# An antibody Fv against a Chloroflexota DUF4180 protein

The target was a DUF4180 domain-containing protein from unclassified Chloroflexota, possibly a single domain of a longer chain.

Target sequence: MNAIKIHTKQGDYLICQPGSGLISTEQDILDVLAFGYGMEQNRLIIHKTELHPDFFNLKTGLLGSIFLKLSNYHVKTAFIIELDKIESERFHELIYEHKRSREIRFFEDLASAEQWLFQD

The site combined the N-terminal strand (N2 to H7), strand residues I15 and Q17, and helical residues including F35, M39 and L110. All structures and binding outcomes here were computed, and none was measured experimentally.

Starting Fv: VH: EVQLVESGGGLVQPGGSLRLSCAASGFTFSKYGIHWVRQAPGKGLEWVAATYPYSDYTTYADSVKGRFTISADTSKNTAYLQMNSLRAEDTAVYYCARIDYETGFAMDYWGQGTLVTVSS VL: DIQMTQSPSSLSASVGDRVTITCRASQSILGALAWYQQKPGKAPKLLIYSASNLQSGVPSRFSGSRSGTDFTLTISSLQPEDFATYYCQQYASRGTFGQGTKVEIK

This is the structural model for those sequences.
Amino acid sequence: MNAIKIHTKQGDYLICQPGSGLISTEQDILDVLAFGYGMEQNRLIIHKTELHPDFFNLKTGLLGSIFLKLSNYHVKTAFIIELDKIESERFHELIYEHKRSREIRFFEDLASAEQWLFQD
Amino acid sequence: EVQLVESGGGLVQPGGSLRLSCAASGFTFSKYGIHWVRQAPGKGLEWVAATYPYSDYTTYADSVKGRFTISADTSKNTAYLQMNSLRAEDTAVYYCARIDYETGFAMDYWGQGTLVTVSS
Amino acid sequence: DIQMTQSPSSLSASVGDRVTITCRASQSILGALAWYQQKPGKAPKLLIYSASNLQSGVPSRFSGSRSGTDFTLTISSLQPEDFATYYCQQYASRGTFGQGTKVEIK
Repeated sequence: MNAIKIHTKQGDYLICQPGSGLISTEQDILDVLAFGYGMEQNRLIIHKTELHPDFFNLKTGLLGSIFLKLSNYHVKTAFIIELDKIESERFHELIYEHKRSREIRFFEDLASAEQWLFQD
Repeated sequence: EVQLVESGGGLVQPGGSLRLSCAASGFTFSKYGIHWVRQAPGKGLEWVAATYPYSDYTTYADSVKGRFTISADTSKNTAYLQMNSLRAEDTAVYYCARIDYETGFAMDYWGQGTLVTVSS
Repeated sequence: DIQMTQSPSSLSASVGDRVTITCRASQSILGALAWYQQKPGKAPKLLIYSASNLQSGVPSRFSGSRSGTDFTLTISSLQPEDFATYYCQQYASRGTFGQGTKVEIK
């Protein structure tokens, strides 16, 4: 998984590069976080296309593992997803639980995610 | 077909100004980043500046910061490089290039280049 | 800034040869590296993105690989149209180029 530093008028953030391989293990997110540390970045956007399908199956524990690392490393993270493609009611509950999180939220487009990353 | 066409190069005295244009066609201009890259005669490639029409973001190489201004007009599908306080070391062929957002942030299409000569 | 050290600066080869060009990044860029081909008087052309992904329309004799911060462009069997200058570029932050490798006919 590759990450790229994006520069905006509001500041800088990392985005997982589309088509560069999936985040499928804990090590994949740790590699992105280590890169972010070296780039002095604590804001991250991850599009659903860069996530292994196991992320959306809560029984696998992949989401929990990723969230724990993001929280432990204090990296403010926005996930970009398609709500109408998610069939799991438990996943929808998770999305709702994070609507007011200051650390991790879900969005349907890049513009909304960027705007939130630079709040607070 | 994706095309980028540079224009506005020429001979200019040190301290003078030029404005380069990069006319784009064959893609949704507002969704892509446009970069300027220069190549001094017989030398390698040097990144100069970037604009992202969708985010109102610009960035510059240290060698040109404060002297060059990059902009875009999405209604004309055109990016611009305003070059002020030109120096002999700014003599180069100037290329504009597009970033591919779908599979990578590499420069997938380049224009033909326009020559800028800064000479007494 | 991220520096890209490209080697060799030039090489001579014959048609059919296997050619290897390397770049090293001064710090981690993960796989955010591209390779370009430039012929005299022409604009660069994208060959490889994301370290190892072949751009559409590029012959399969071109390949890219990564080991840590070391990156390699390989041409498995050099063709007459492959005599050109090759550049690596990191695009993890602000797009730094290597100095180039000129591939000449032997």

Each chain is numbered sequentially, without an antibody numbering scheme. Binder residues are marked HC (heavy chain) or LC (light chain), and unmarked residues belong to the target. Each design was compared with the template, the best design up to that point.

At the start, LC G31 and LC A92 hydrogen-bonded through their backbones to N2 and K5, while LC L30 lay against N2, A3 and F35. LC S50 and LC Y91 bonded to Q17. HC F105 covered I4 and I6, HC Y57 rested on H7 and T8, and HC D56 formed a salt bridge with K9.

## The light chain along the N-terminal strand

The LC S28→G/G31→P/A92→T design, set against the template, was a weaker predicted binder. In the template, LC S28 had grazed F35, and the other two residues had bonded to the strand. The variant could not be placed reliably, so no single mutation could be blamed, although proline restricts the backbone and lacks an amide hydrogen.

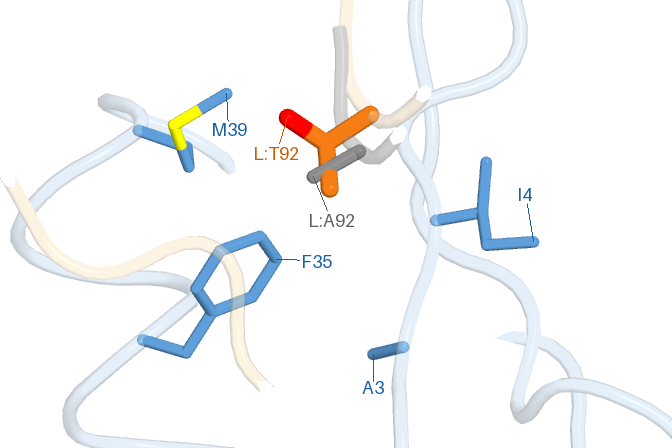
LC A92→T near target A3, I4, F35 and M39, with the variant laid onto the earlier pose (old side chain gray, new one orange, target residues blue). These views use one predicted model apiece and draw its polar contacts as dashes; some don't hold up in repeat predictions, and the text doesn't count them.

With LC G31→K alone, predicted engagement with the target faded. Again no dependable pose emerged. Both designs that replaced this glycine fared worse, suggesting that its backbone bond to N2 needed either glycine's flexibility or its small size.

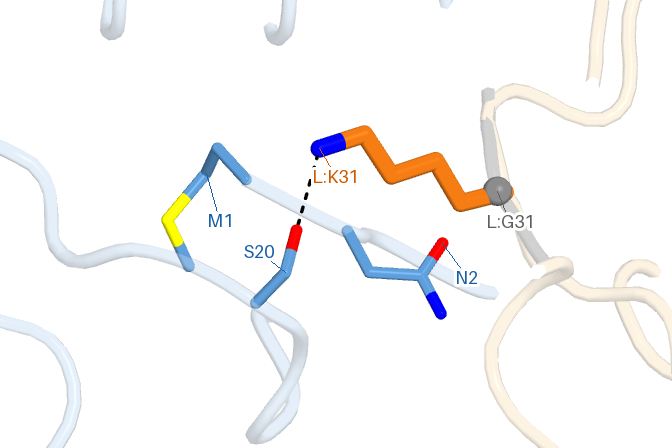
LC G31→K beside target M1, N2 and S20.

Under LC R94→K, computed affinity held about steady, and the template was retained. The arginine had only brushed H7, and the lysine made no lasting contact. Exchanging one peripheral positive charge for another apparently mattered little.

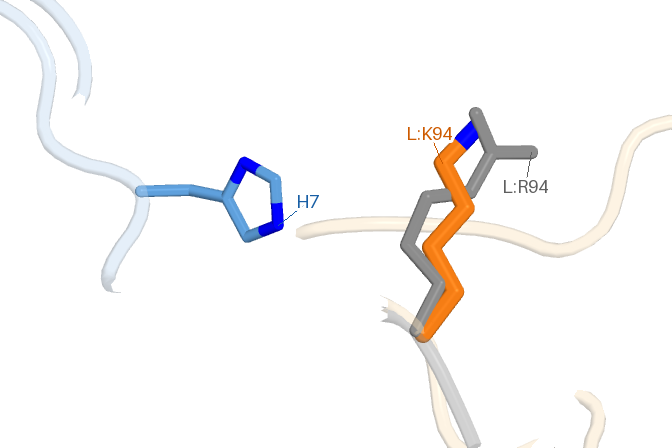
LC R94→K beside target H7.

In models of the complex, the LC S93→D design bound far more favorably and became the template. The serine of this CDR-L3 position had scarcely reached K5, H7 and M39, whereas the aspartate packed against K5 and M39 and hydrogen-bonded to H7. Its longer side chain probably closed a gap, with a negative charge suited to the nearby lysine and histidine.

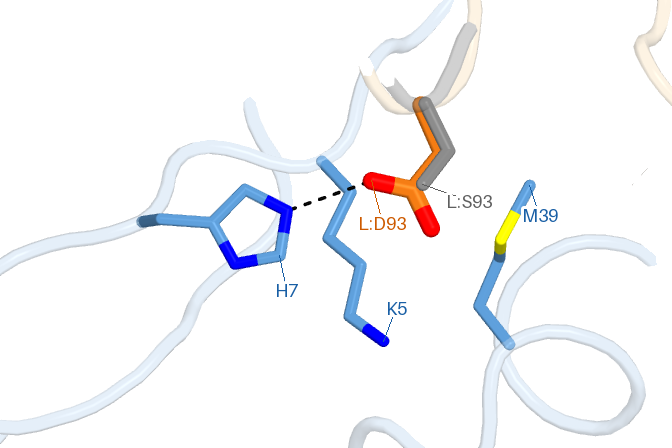
LC S93→D among target K5, H7 and M39.

## Both chains around I4 and Q17

HC Y54→R/LC A92→P was predicted to be strongly detrimental to binding. HC Y54 had packed against L110, which the arginine hardly touched. LC P92 kept the backbone bond to K5 and the F35 contact, and also reached I4. The pose shifted, however: HC T103 gained a backbone bond to Q17, but HC T59 left H7 and HC F105 left I4. A charged side chain plausibly suited the leucine less than an aromatic ring did, though the proline may have shared responsibility.

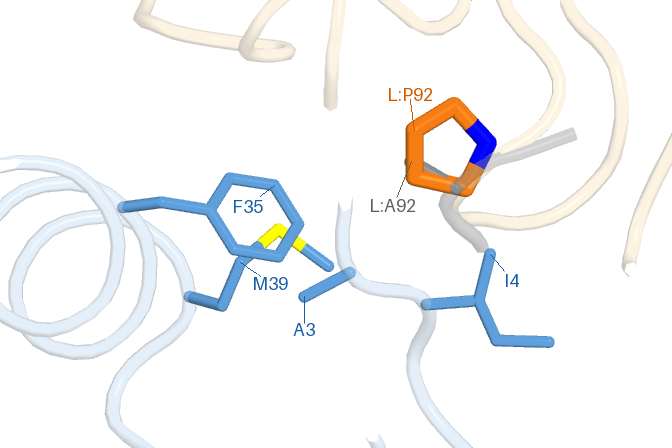
LC A92→P with target A3, I4, F35 and M39.

Predicted binding strength for HC F105→V/LC A32→V was higher, and both mutations entered the template. HC F105 had by then been lying on I4 and Q17, and its replacement had no steady contact. LC V32, however, packed against N2 and I4, which the alanine had only skimmed. HC Y101 gained contact with I6, while HC T59 lost H7. Shifting hydrophobic bulk between the chains may have improved the fit, but neither mutation was tested alone.

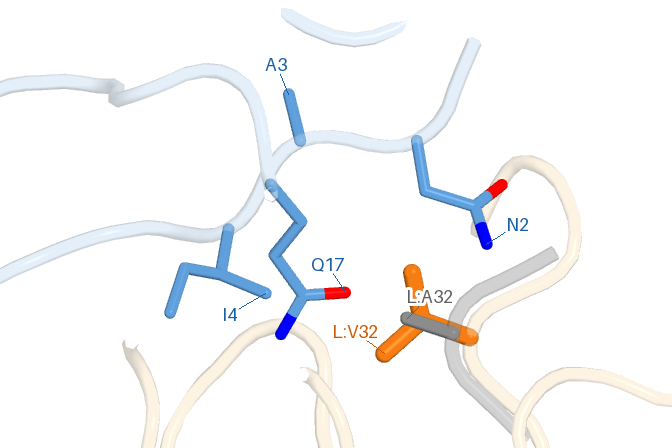
LC A32→V with target N2, A3, I4 and Q17.

The HC E102→L/G104→R design was a much weaker predicted binder than the template. In CDR-H3, HC L102 grazed P18 as the glutamate had, and also brushed L110. HC R104 packed on I4 and made a backbone bond to Q17, where the glycine had made only faint contact. These added contacts did not explain the loss, although placing a charge against I4 may have been costly.

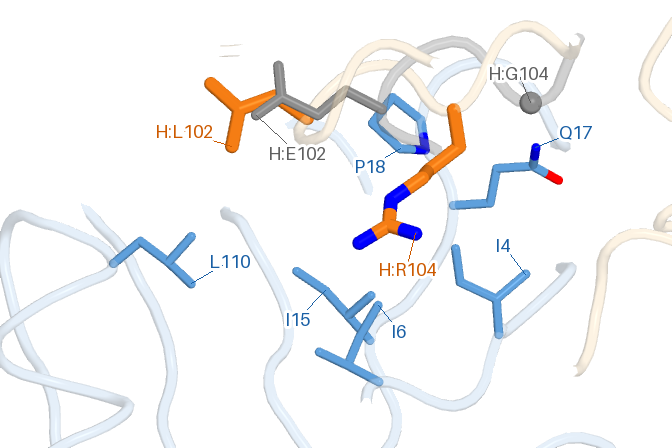
HC G104→R and HC E102→L near target I4, I6, I15, Q17, P18 and L110.

With HC E102→L/G104→R/V105→N, modelled engagement also faded, though less steeply. HC L102 stayed marginal, HC R104 made the same contacts, and HC N105 bonded to Q17, as did the HC T103 backbone. HC T59 and LC R94 gained packing on H7, while HC D56 lost its packing on K9 and HC Y101 left I6. The asparagine seemed to offset part of the penalty, but the template stood.

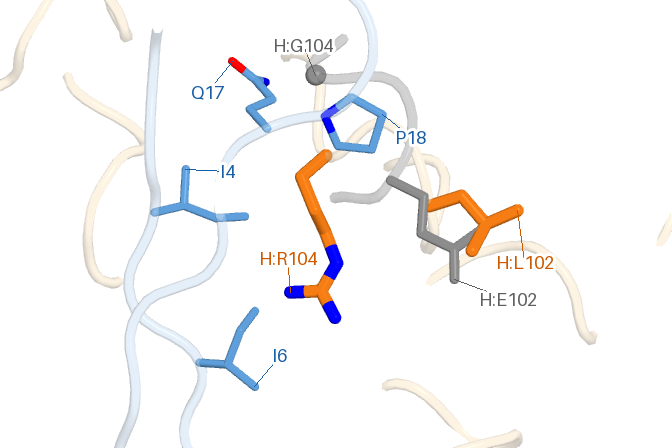
HC G104→R and HC E102→L near target I4, I6, Q17 and P18.

## CDR-H2 and CDR-H3

Under HC S55→N/E102→L, predicted affinity stayed roughly level, leaving the template unchanged. HC N55 bonded to the backbone of H7, which the serine had merely grazed, and HC L102 remained at the fringe of P18. Because the leucine was tolerated here, HC R104 became the likelier cause of the two preceding losses.

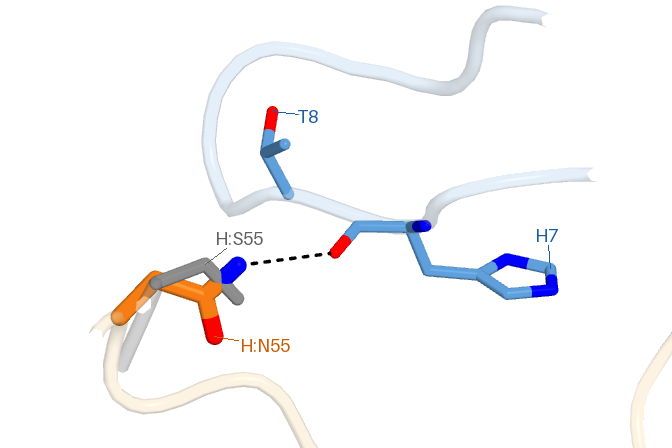
HC S55→N beside target H7 and T8.

In the modelled complex, HC S55→N/Y57→A/G104→M bound more favorably, and all three mutations were carried forward. HC N55 now bonded to E114. HC A57 gave up the tyrosine's packing on H7, only skimming I6 and H7, while HC M104 settled against Q17 and P18. HC Y54 gained packing on I6 and a hydrogen bond to Q17, and HC T59 returned to H7. HC Y101 left I6, and HC D56 lost K9, salt bridge included.

Removing the tyrosine may have let CDR-H2 reseat, and methionine offered reach without arginine's charge, but the individual contributions were not separated.

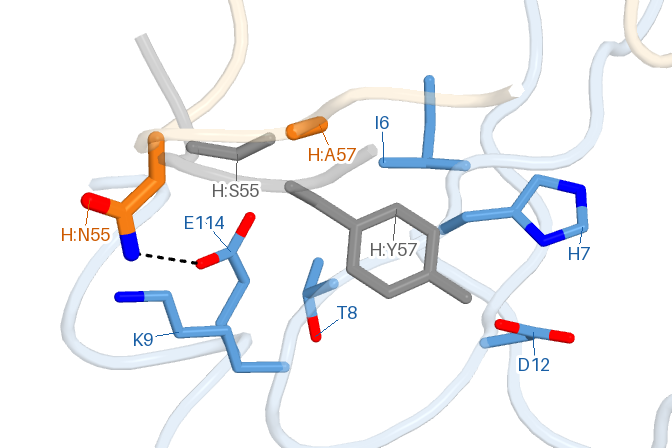
HC Y57→A and HC S55→N with target I6, H7, T8, K9, D12 and E114.

## CDR-L1 and CDR-H2

LC L30→N was predicted to be highly detrimental. The leucine had spanned N2, A3, D31 and F35, bridging strand and helix, whereas the asparagine kept only N2 and F35. HC Y54 lost I6 and LC Q27 lost its packing on G38, and a new salt bridge between LC D93 and K5 did not compensate. A polar amide was probably a poor partner for A3 and F35.

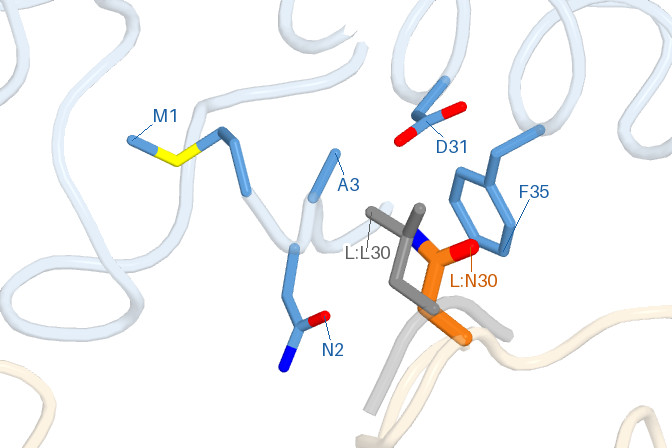
LC L30→N among target M1, N2, A3, D31 and F35.

Computed binding strength for LC L30→Y was far below the template's. No trustworthy pose was obtained, so the new contacts were unknown. Together with the asparagine result, this suggested a space fitted to a medium-sized aliphatic side chain.

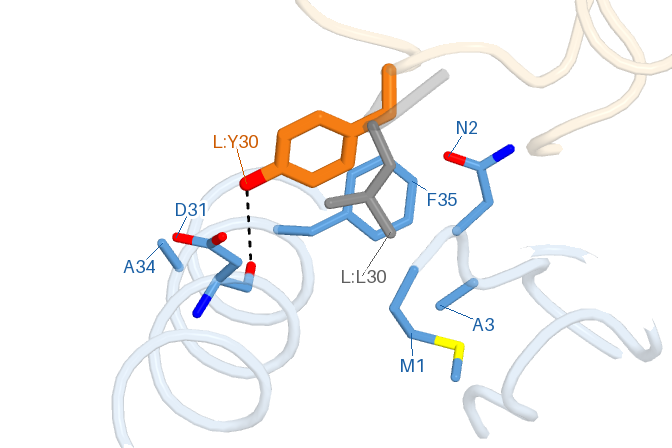
LC L30→Y among target M1, N2, A3, D31, A34 and F35.

The HC Y52→P/A57→P design, set against the template, was a much poorer predicted binder. HC P52 lost the tyrosine's packing on I6, and HC Y54 lost both I6 and its bond to Q17. HC P57 did pack on H7, T8 and K9, and HC M104 reached I4. The prolines may have reshaped CDR-H2, stripping I6 of its aromatic cover.

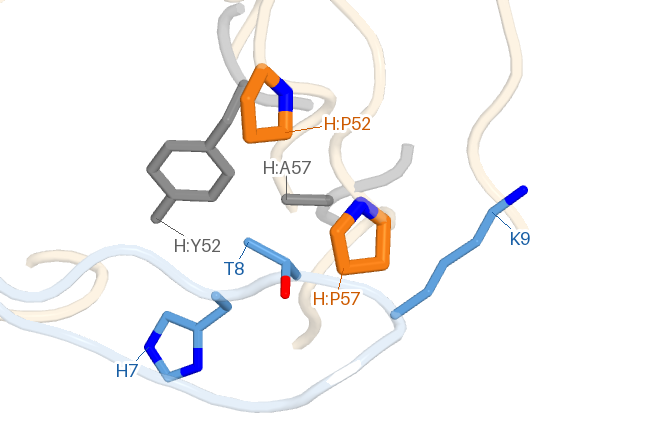
HC A57→P and HC Y52→P near target H7, T8 and K9, with the old binder laid onto the new pose.

With LC V32→E, predicted engagement fell sharply, and the template was kept. The valine had packed against N2, while the glutamate variant could not be placed with confidence. Since alanine and valine had both been accommodated near I4, a longer, charged side chain probably fitted badly there.

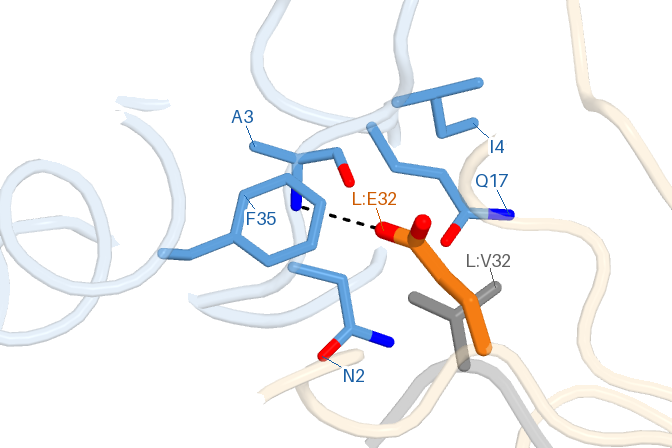
LC V32→E near target N2, A3, I4, Q17 and F35.

## The assembled interface

The best design carried HC S55→N/Y57→A/G104→M/F105→V and LC A32→V/S93→D. It had a confidently modelled interface and was predicted to bind far better than the starting Fv.

Final Fv: VH: EVQLVESGGGLVQPGGSLRLSCAASGFTFSKYGIHWVRQAPGKGLEWVAATYPYNDATTYADSVKGRFTISADTSKNTAYLQMNSLRAEDTAVYYCARIDYETMVAMDYWGQGTLVTVSS VL: DIQMTQSPSSLSASVGDRVTITCRASQSILGVLAWYQQKPGKAPKLLIYSASNLQSGVPSRFSGSRSGTDFTLTISSLQPEDFATYYCQQYADRGTFGQGTKVEIK

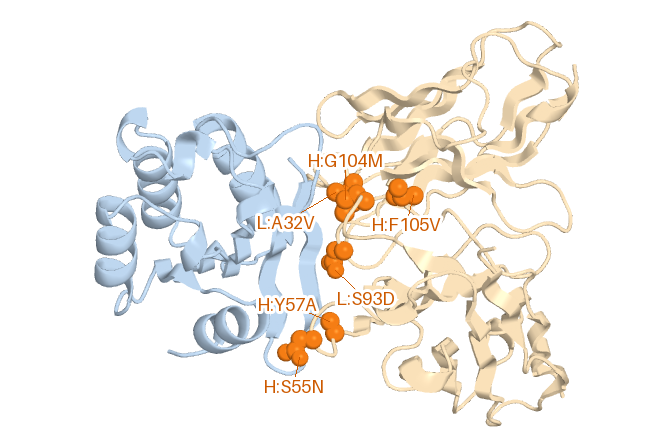
The whole final complex, with the target pale blue, the binder pale orange and side chains differing from the start shown as orange spheres.

On the light chain, the predictions favored aspartate at LC 93, facing K5, H7 and M39, which was the only gain traced to a single mutation. They also favored leucine at LC 30 between strand and helix, a small nonpolar residue at LC 32, and LC G31 and LC A92 bonding through their backbones to the strand.

On the heavy chain, they favored tyrosines at HC 52 and HC 54 over I6, the latter also reaching I15, L110 and Q17, with HC Y101 on I4. HC N55 at E114, a small HC 57 and uncharged HC M104 against Q17 and P18 were favored as a group, even at the cost of the K9 salt bridge.

The predictions disfavored polar or aromatic replacements at LC 30, lysine at LC 31 and glutamate at LC 32. Less certainly, because these came in combination, they argued against arginine at HC 54 or HC 104 and against new prolines in the contacting loops.